Side-chain swaps in a nanobody designed against a DjlA-like domain

The target is the co-chaperone DjlA N-terminal domain-containing protein from Candidatus Sumerlaeota.

Target sequence: MDNTTRKLVKLLQFTPDQIYHLFCLALCLTWADGAVSQKEGETLTRLGFGLGLSPEDIQALTENAESAIRETSLADVIAFSLASLKKSLTPEQMSGAKEILRFVAKSDREVPPNEKALLELIEELWKD

Starting nanobody, numbered sequentially rather than by an antibody scheme: QVQLQESGGGLVQPGGSLRLSCAASGRTFDTFYTSWFRQAPGKEREFVATAFKLGDLKFYADSVQGRFTVSRDNAKNTVYLQMNSLKPEDTAVYYCAILIIDDSYNVYYYWGQGTQVTVSS

Predicted complex (target, then binder):
């Protein structure tokens, strides 16, 4: 996460529930194409430090998000997290959340198909 | 209310193909995704595939990846499950389910009645 994005995130003051659902969506982006990789841990760690979280809080959020997906499904976690965030985010927070999710996703021209589809879903659902 | 009607089940030989349909009617505007599940006799219901209404986001169970394809016709409010290279272990009642998120962001599930698929030599 670059310095400009990090400063914006601090000003937006996301609540703990909003941070949890952002972690859920970030994890869904990394698991969307089925492969579990070392990059998912790096992605969630970078997100957590950008939000000003301790390593202990990052680990707990990651474990809770992983557990939520295993106990339900990727599709369910996507649906519940998008609904919760749409309901609770201010317009400024929503714009910032979209930038955060774009930044943590792979942004080269060969973004995996499900990761790309999930980003497009988020952009469309949070348009208004 | 949403009503779901599955169709396309039947008896097929191993290696054969079937196409299931899940037609939705009622309050379908708020559809978020449609999923297929299956349940064999004496077994727990298991996830098969999901198609989201918007975009191309699709998920498959490992046991069907590469053999089954889910697709959606939004004009008909219908989701299809194309099942190729069928095996006896695919024998089950197949159910579709729809997840709806309404304008107040409440989440609802609706289930169909199921359609039987039998793969037998």
């Amino acid at each position: 996460m670059d310095n400009t994005t990090r400063k914006l995130v601090k000003l937006l003051q996301f609540t703990p529930d909003q941070i949890y659902h952002l972690f859920c969506l970030a994890l869904c982006l990394t698991w969307a194409d089925g492969a579990v990789s070392q990059k998912e841990g790096e992605t969630l760690t970078r997100l957590g430090f950008g939000l000003g979280l301790s390593p202990e809080d990052i680990q707990a959020l990651t474990e809770n998000a992983e557990s939520a997906i295993r106990e339900t499904s990727l599709a369910d976690v996507i649906a519940f997290s998008l609904a919760s965030l749409k309901k609770s985010l201010t317009p400024e927070q929503m714009s910032g959340a979209k930038e955060i999710l774009r930044f943590v996703a792979k942004s080269d021209r060969e973004v995996p198909p499900n990761e790309k589809a999930l980003l497009e879903l988020i952009e469309e659902l949070w348009k208004d | 209310q949403v009503q779901l009607q599955e169709s396309g089940g039947g008896l097929v030989q191993p290696g054969g193909s079937l196409r299931l349909s899940c037609a939705a009617s009622g309050r379908t505007f708020d559809t978020f995704y449609t999923s297929w599940f299956r349940q064999a006799p004496g077994k727990e219901r298991e996830f098969v595939a999901t198609a989201f209404k918007l975009g191309d986001l699709k998920f498959y169970a490992d046991s069907v990846q590469g053999r089954f394809t889910v697709s959606r016709d939004n004009a008909k409010n219908t989701v299809y499950l194309q099942m190729n290279s069928l095996k006896p272990e695919d024998t089950a009642v197949y159910y579709c389910a729809i997840l709806i998120i309404d304008d107040s962001y409440n989440v609802y599930y609706y289930w169909g009645q199921g359609t039987q698929v039998t793969v037998s030599s």

All structures and binding outcomes here are computed predictions, not measurements.

Step 1 makes the swap Y109F in the binder's CDR3, where Y109 hydrogen bonds to target D76. Per the model, this probably lowers affinity sharply, and the starting sequence remains the working design. The variant has no reliable docked position. Phenylalanine keeps the ring but lacks the hydroxyl, which suggests that D76 needs a polar partner here.

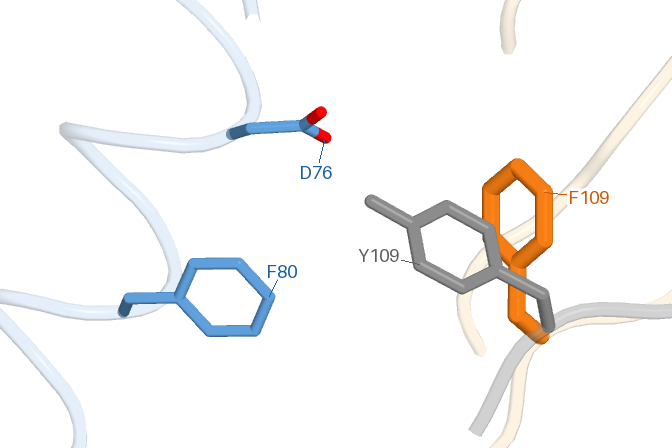
Y109F overlaid on the earlier pose near target D76 and F80, with the old side chain gray, the new one orange and target residues blue. Here and below, any dashes link polar atoms that lie close in one sampled model; the discussion ignores those that don't recur across predictions.

Step 2 tries F52P in CDR2, where binder F52 rests against target A75, I78 and L121. Much worse binding is the likely result, and the swap is dropped. The model cannot place the variant with confidence. Proline probably covers too little of this nonpolar patch, and it may also distort the backbone.

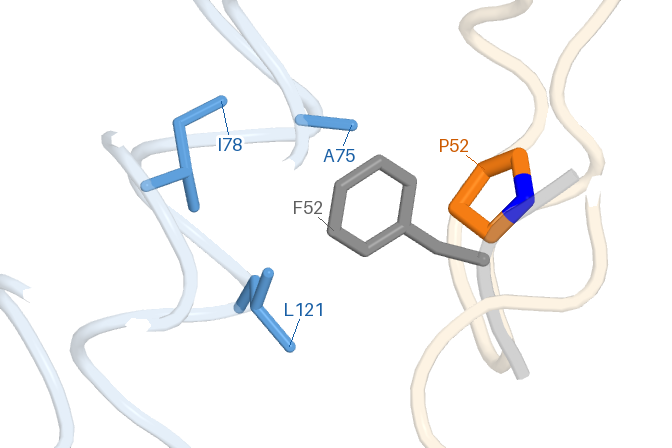
F52P overlaid on the earlier pose, with target A75, I78 and L121.

Step 3 introduces F59W in CDR2. Binder F59 sits against target A32, L74, A75 and I78. The predicted verdict is a severely impaired binder, so F59 stays. No dependable complex emerges. Tryptophan is also aromatic, but its larger ring system may not fit a site that suits phenylalanine.

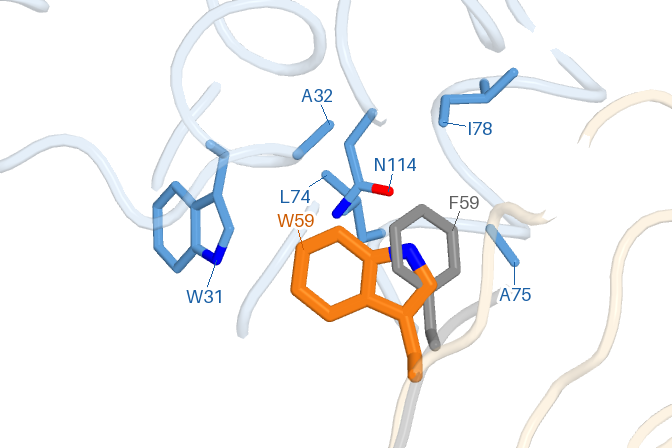
F59W among target W31, A32, L74, A75, I78 and N114.

Step 4 pairs Y33S in CDR1 with Y105R in CDR3. Binder Y33 touches target A75 and hydrogen bonds to D76, while binder Y105 lies along target K86 and K87. The variant is expected to bind far less readily, and neither swap is kept. Its placement is uncertain. Serine may be too short to reach D76, and arginine would bring positive charge beside the lysines, but the effects cannot be separated.

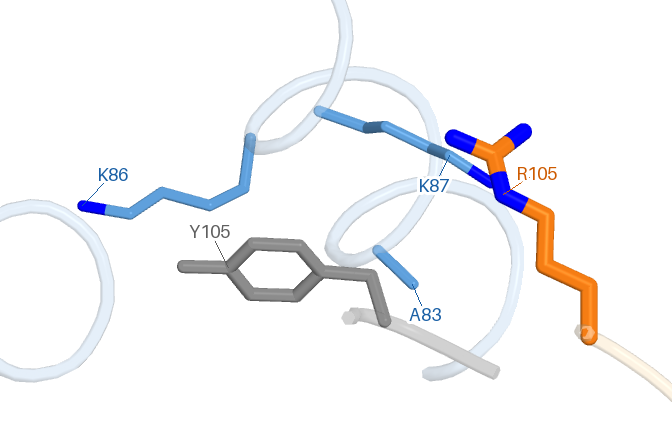
Y105R overlaid on the earlier pose, with target A83, K86 and K87.

Step 5 returns to binder F59 and its contacts with target A32, L74, A75 and I78, this time with F59M. Computed affinity falls steeply, leaving the working design unchanged. The model settles on no trustworthy arrangement. Methionine is nonpolar but flexible, so this site seems to need the shape of a flat ring as well as hydrophobicity.

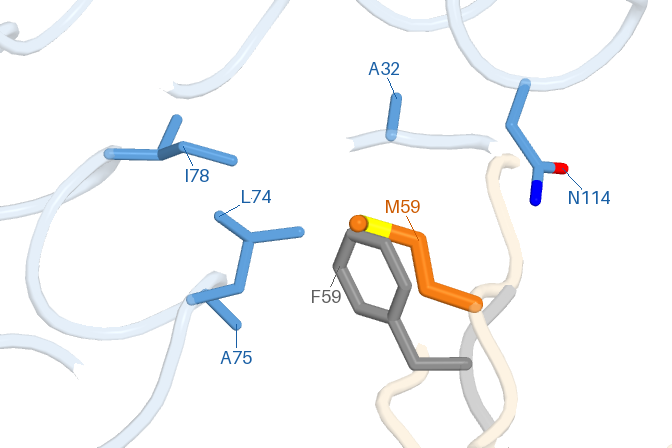
F59M beside target A32, L74, A75, I78 and N114.

Step 6 makes K58D in CDR2, where the backbone of binder K58 hydrogen bonds to target N114. Modelled with the target, the variant appears a much weaker binder and is set aside. It does not dock convincingly. The contacts do not explain this, since aspartate could make the same backbone bond; the reversed charge or a shift in the loop may be responsible.

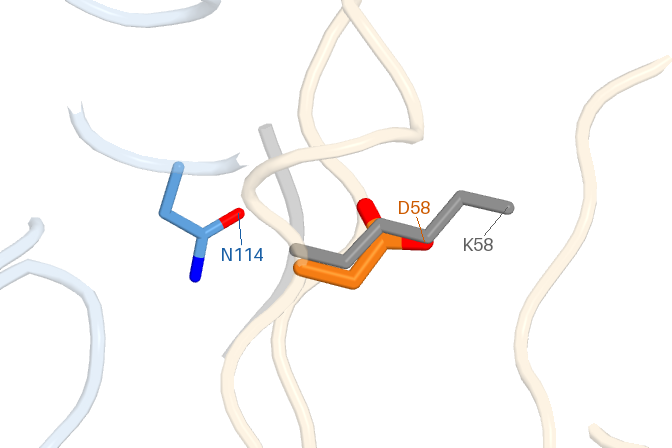
K58D overlaid on the earlier pose, next to target N114.

Step 7 applies F52D to the binder ring that meets target A75, I78 and L121. The model indicates a large loss of affinity, and F52 is retained. The binding geometry is unresolved. Aspartate would remove the ring and press a charge against nonpolar side chains, probably shedding water with no partner to compensate.

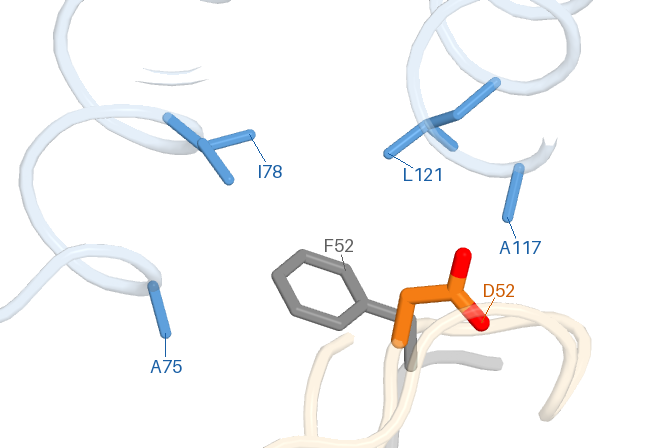
F52D overlaid on the earlier pose, with target A75, I78, A117 and L121.

Step 8 tests F32Y in CDR1, where binder F32 contacts target A79 and L125. The likely result is far poorer binding, so the swap is discarded. No credible pose is found. Tyrosine adds only a hydroxyl, which may be crowded or left without a hydrogen bond partner in these nonpolar surroundings.

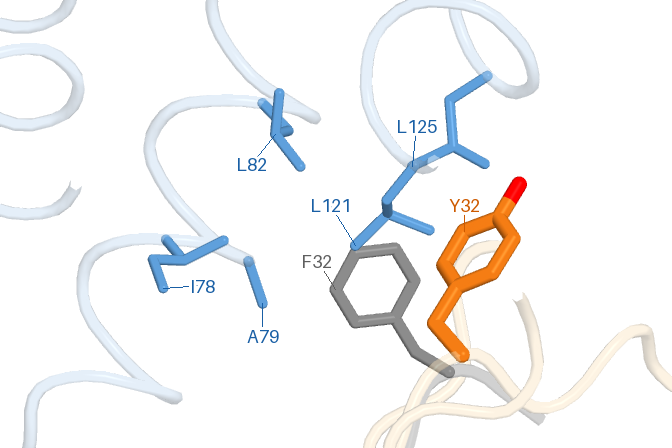
F32Y near target I78, A79, L82, L121 and L125.

Step 9 makes F52Y, again at the binder position facing target A75, I78 and L121. The variant is predicted to be heavily impaired and is not carried forward. Its position on the target remains in doubt. Taken with proline and aspartate, tyrosine suggests that this patch favors a ring that is both large and entirely nonpolar.

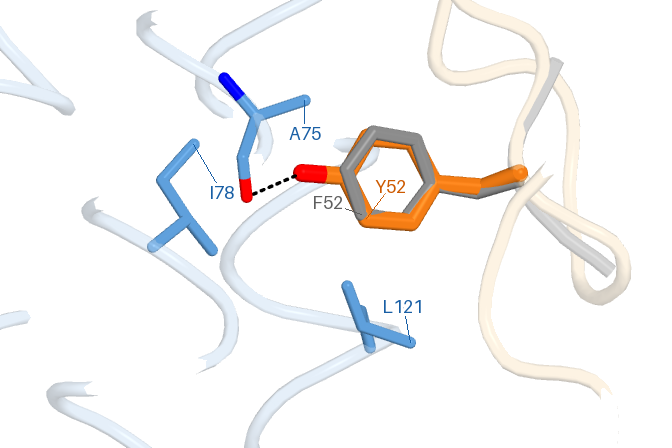
F52Y with target A75, I78 and L121.

Step 10 combines Y33V in CDR1 with L99K in CDR3. Binder Y33 contacts target A75 and hydrogen bonds to D76, and binder L99 touches target A79. In the prediction, the nanobody binds far less readily, and both swaps are dropped. There is no dependable complex to inspect. Valine cannot hydrogen bond to D76, and lysine may be too long or too charged to sit beside A79. Either could account for the loss.

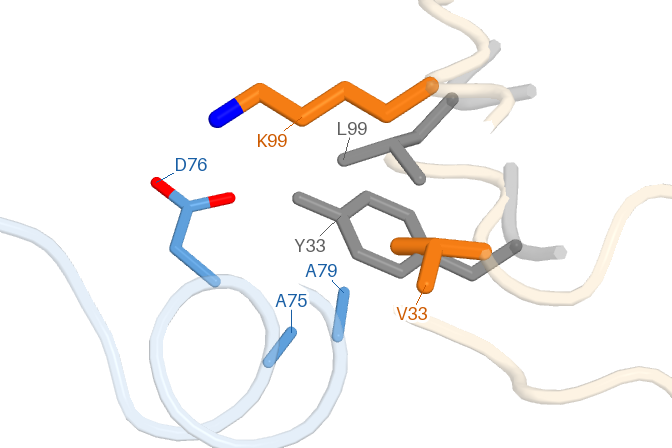
L99K and Y33V overlaid on the earlier pose, with target A75, D76 and A79.

Step 11 introduces F59S where the binder meets target A32, L74, A75 and I78. Modelled affinity drops greatly, and the working design stands. The variant cannot be positioned reliably. Serine would leave most of the ring's space empty. With tryptophan and methionine, this points to a site closely matched to phenylalanine.

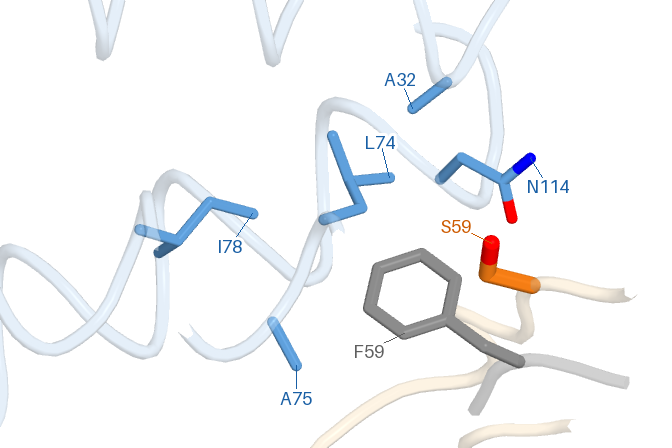
F59S among target A32, L74, A75, I78 and N114.

Step 12 tries V107W in CDR3, where binder V107 leans on target F80. In the modelling, the variant seems a far weaker binder, so it is left behind. Its docking is uncertain. Although tryptophan can stack with phenylalanine, there may be too little room for it between this loop and the target helix.

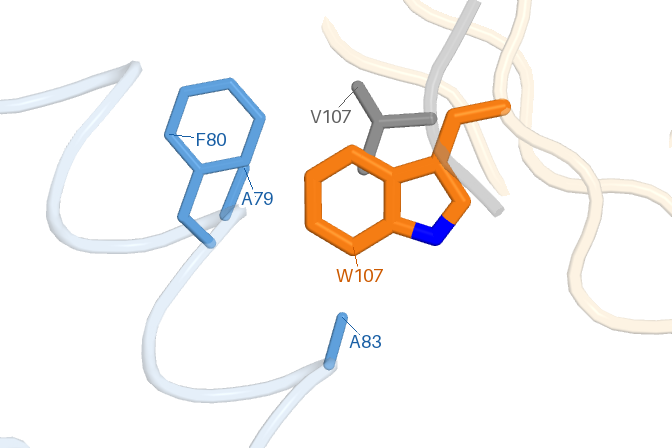
V107W overlaid on the earlier pose, with target A79, F80 and A83.

Step 13 makes V107I and Y109R together in CDR3. Binder V107 touches target F80, and binder Y109 hydrogen bonds to target D76. Per the model, the pair probably boosts affinity, and both swaps enter the working design. I107 keeps the F80 contact, while R109 forms a salt bridge with D76. Isoleucine adds a little nonpolar bulk, and arginine offers hydrogen bond donors and a complementary charge, consistent with the need for a polar partner suggested by Y109F. Either or both may supply the gain.

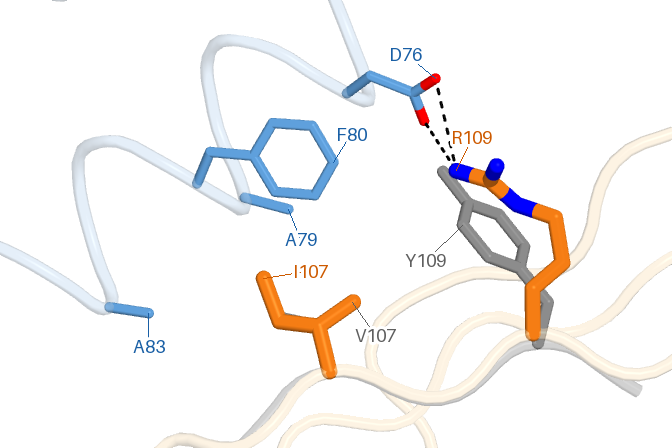
V107I and Y109R with target D76, A79, F80 and A83.

Step 14 introduces G55V in CDR2, where binder G55 has no consistent contact with the target. Much better binding is predicted, and V55 joins the working design. The valine nestles against target A117, E120 and L121. Elsewhere, binder F32 reaches target L121, binder Y33 gains a hydrogen bond to the backbone of target D76, and binder Y105 touches target L125. Valine probably covers helix surface that glycine leaves bare, and it may also stiffen the loop and help seat the whole nanobody.

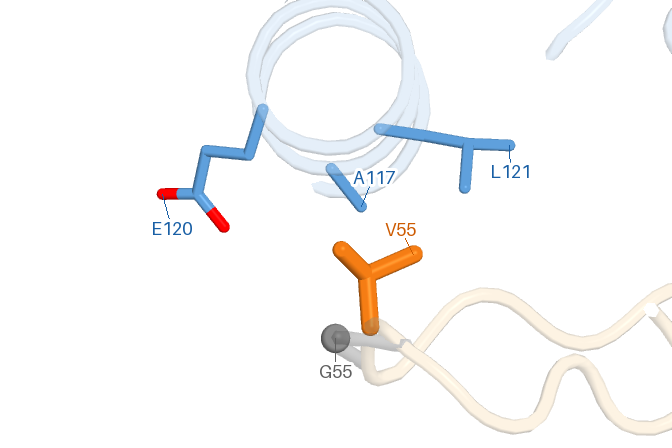
G55V beside target A117, E120 and L121.

Step 15 makes Y105W in CDR3. In the working design, binder Y105 lies against target A83, K86, K87 and L125 and hydrogen bonds to the L125 backbone. The predicted verdict is a roughly equivalent binder, so Y105 stays. Tryptophan touches the same residues but loses the hydrogen bond. Either ring can apparently lie along the lysines' hydrocarbon stems, and the bond may be minor or offset by the larger surface.

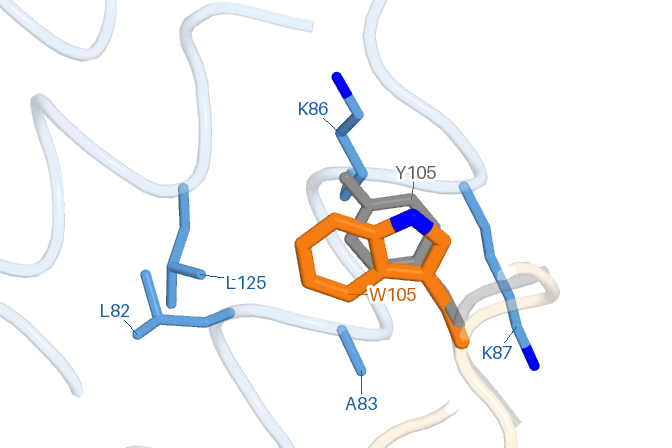
Y105W with target L82, A83, K86, K87 and L125.

Step 16 tests L99N in CDR3, where binder L99 touches target A79. The variant is expected to bind more readily and becomes the working design. N99 makes no persistent target contact, and binder Y33 now touches A79. Meanwhile binder F32 loses target L121, binder F52 loses target I78, and Y33 loses its bond to the D76 backbone. These changes do not readily explain the gain. Asparagine may let Y33 settle against the helix or favor a useful CDR3 shape.

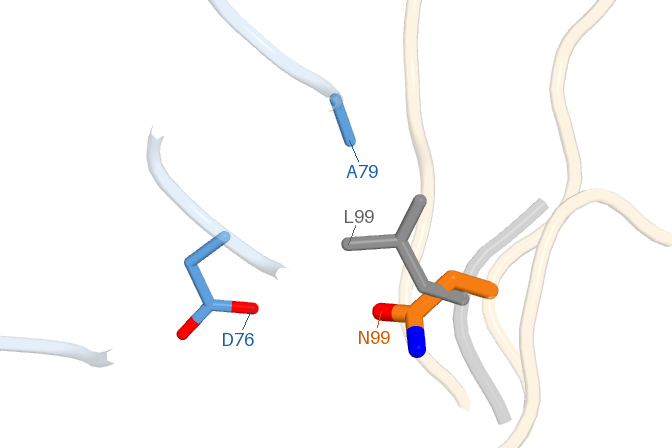
L99N near target D76 and A79.

The best design overall carries G55V, L99N, V107I and Y109R. It has a confidently modelled interface and is predicted to bind far better than the starting nanobody.

Final sequence: QVQLQESGGGLVQPGGSLRLSCAASGRTFDTFYTSWFRQAPGKEREFVATAFKLVDLKFYADSVQGRFTVSRDNAKNTVYLQMNSLKPEDTAVYYCAINIIDDSYNIYRYWGQGTQVTVSS

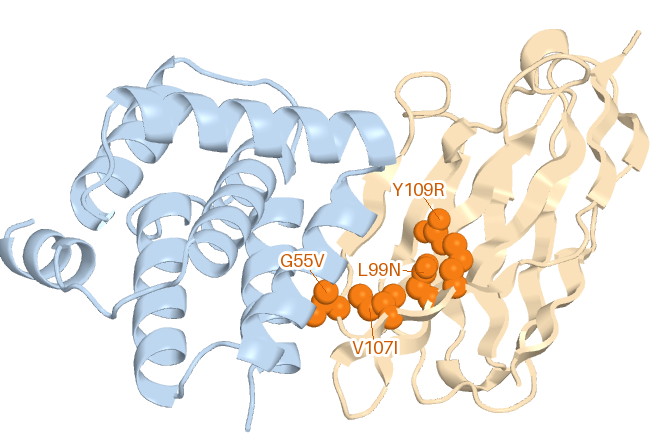
The final complex, with the target pale blue, the binder pale orange and side chains that differ from the start shown as orange spheres.

The predictions favor a binder that covers this target's nonpolar helical surface with closely fitting side chains. Phenylalanine is preferred at binder 59 against target A32, L74, A75 and I78, at binder 52 against A75 and L121, and at binder 32 against A79 and L125. Valine at binder 55 extends the coverage to target E120 and L121 and gives the largest predicted gain. Binder T50, L54 and L57 also make contact, but are not varied here.

Target D76 appears to want polar partners, supplied by binder Y33 and R109, although Y33 is changed, and R109 introduced, only alongside other swaps. Binder 107 suits a modest branched side chain, with isoleucine meeting target A79, F80 and A83 in the final model. Binder 105 accepts tyrosine or tryptophan along target K86 and K87, and neighboring binder N106 hydrogen bonds to K87. At binder 99, asparagine is favored over leucine even without a direct contact.

The predictions argue against adding a hydroxyl at binder 32 or 52, putting proline or aspartate at 52, changing the size or shape of F59, replacing K58 with aspartate, placing tryptophan at 107, or leaving 109 without a group that can bond to target D76.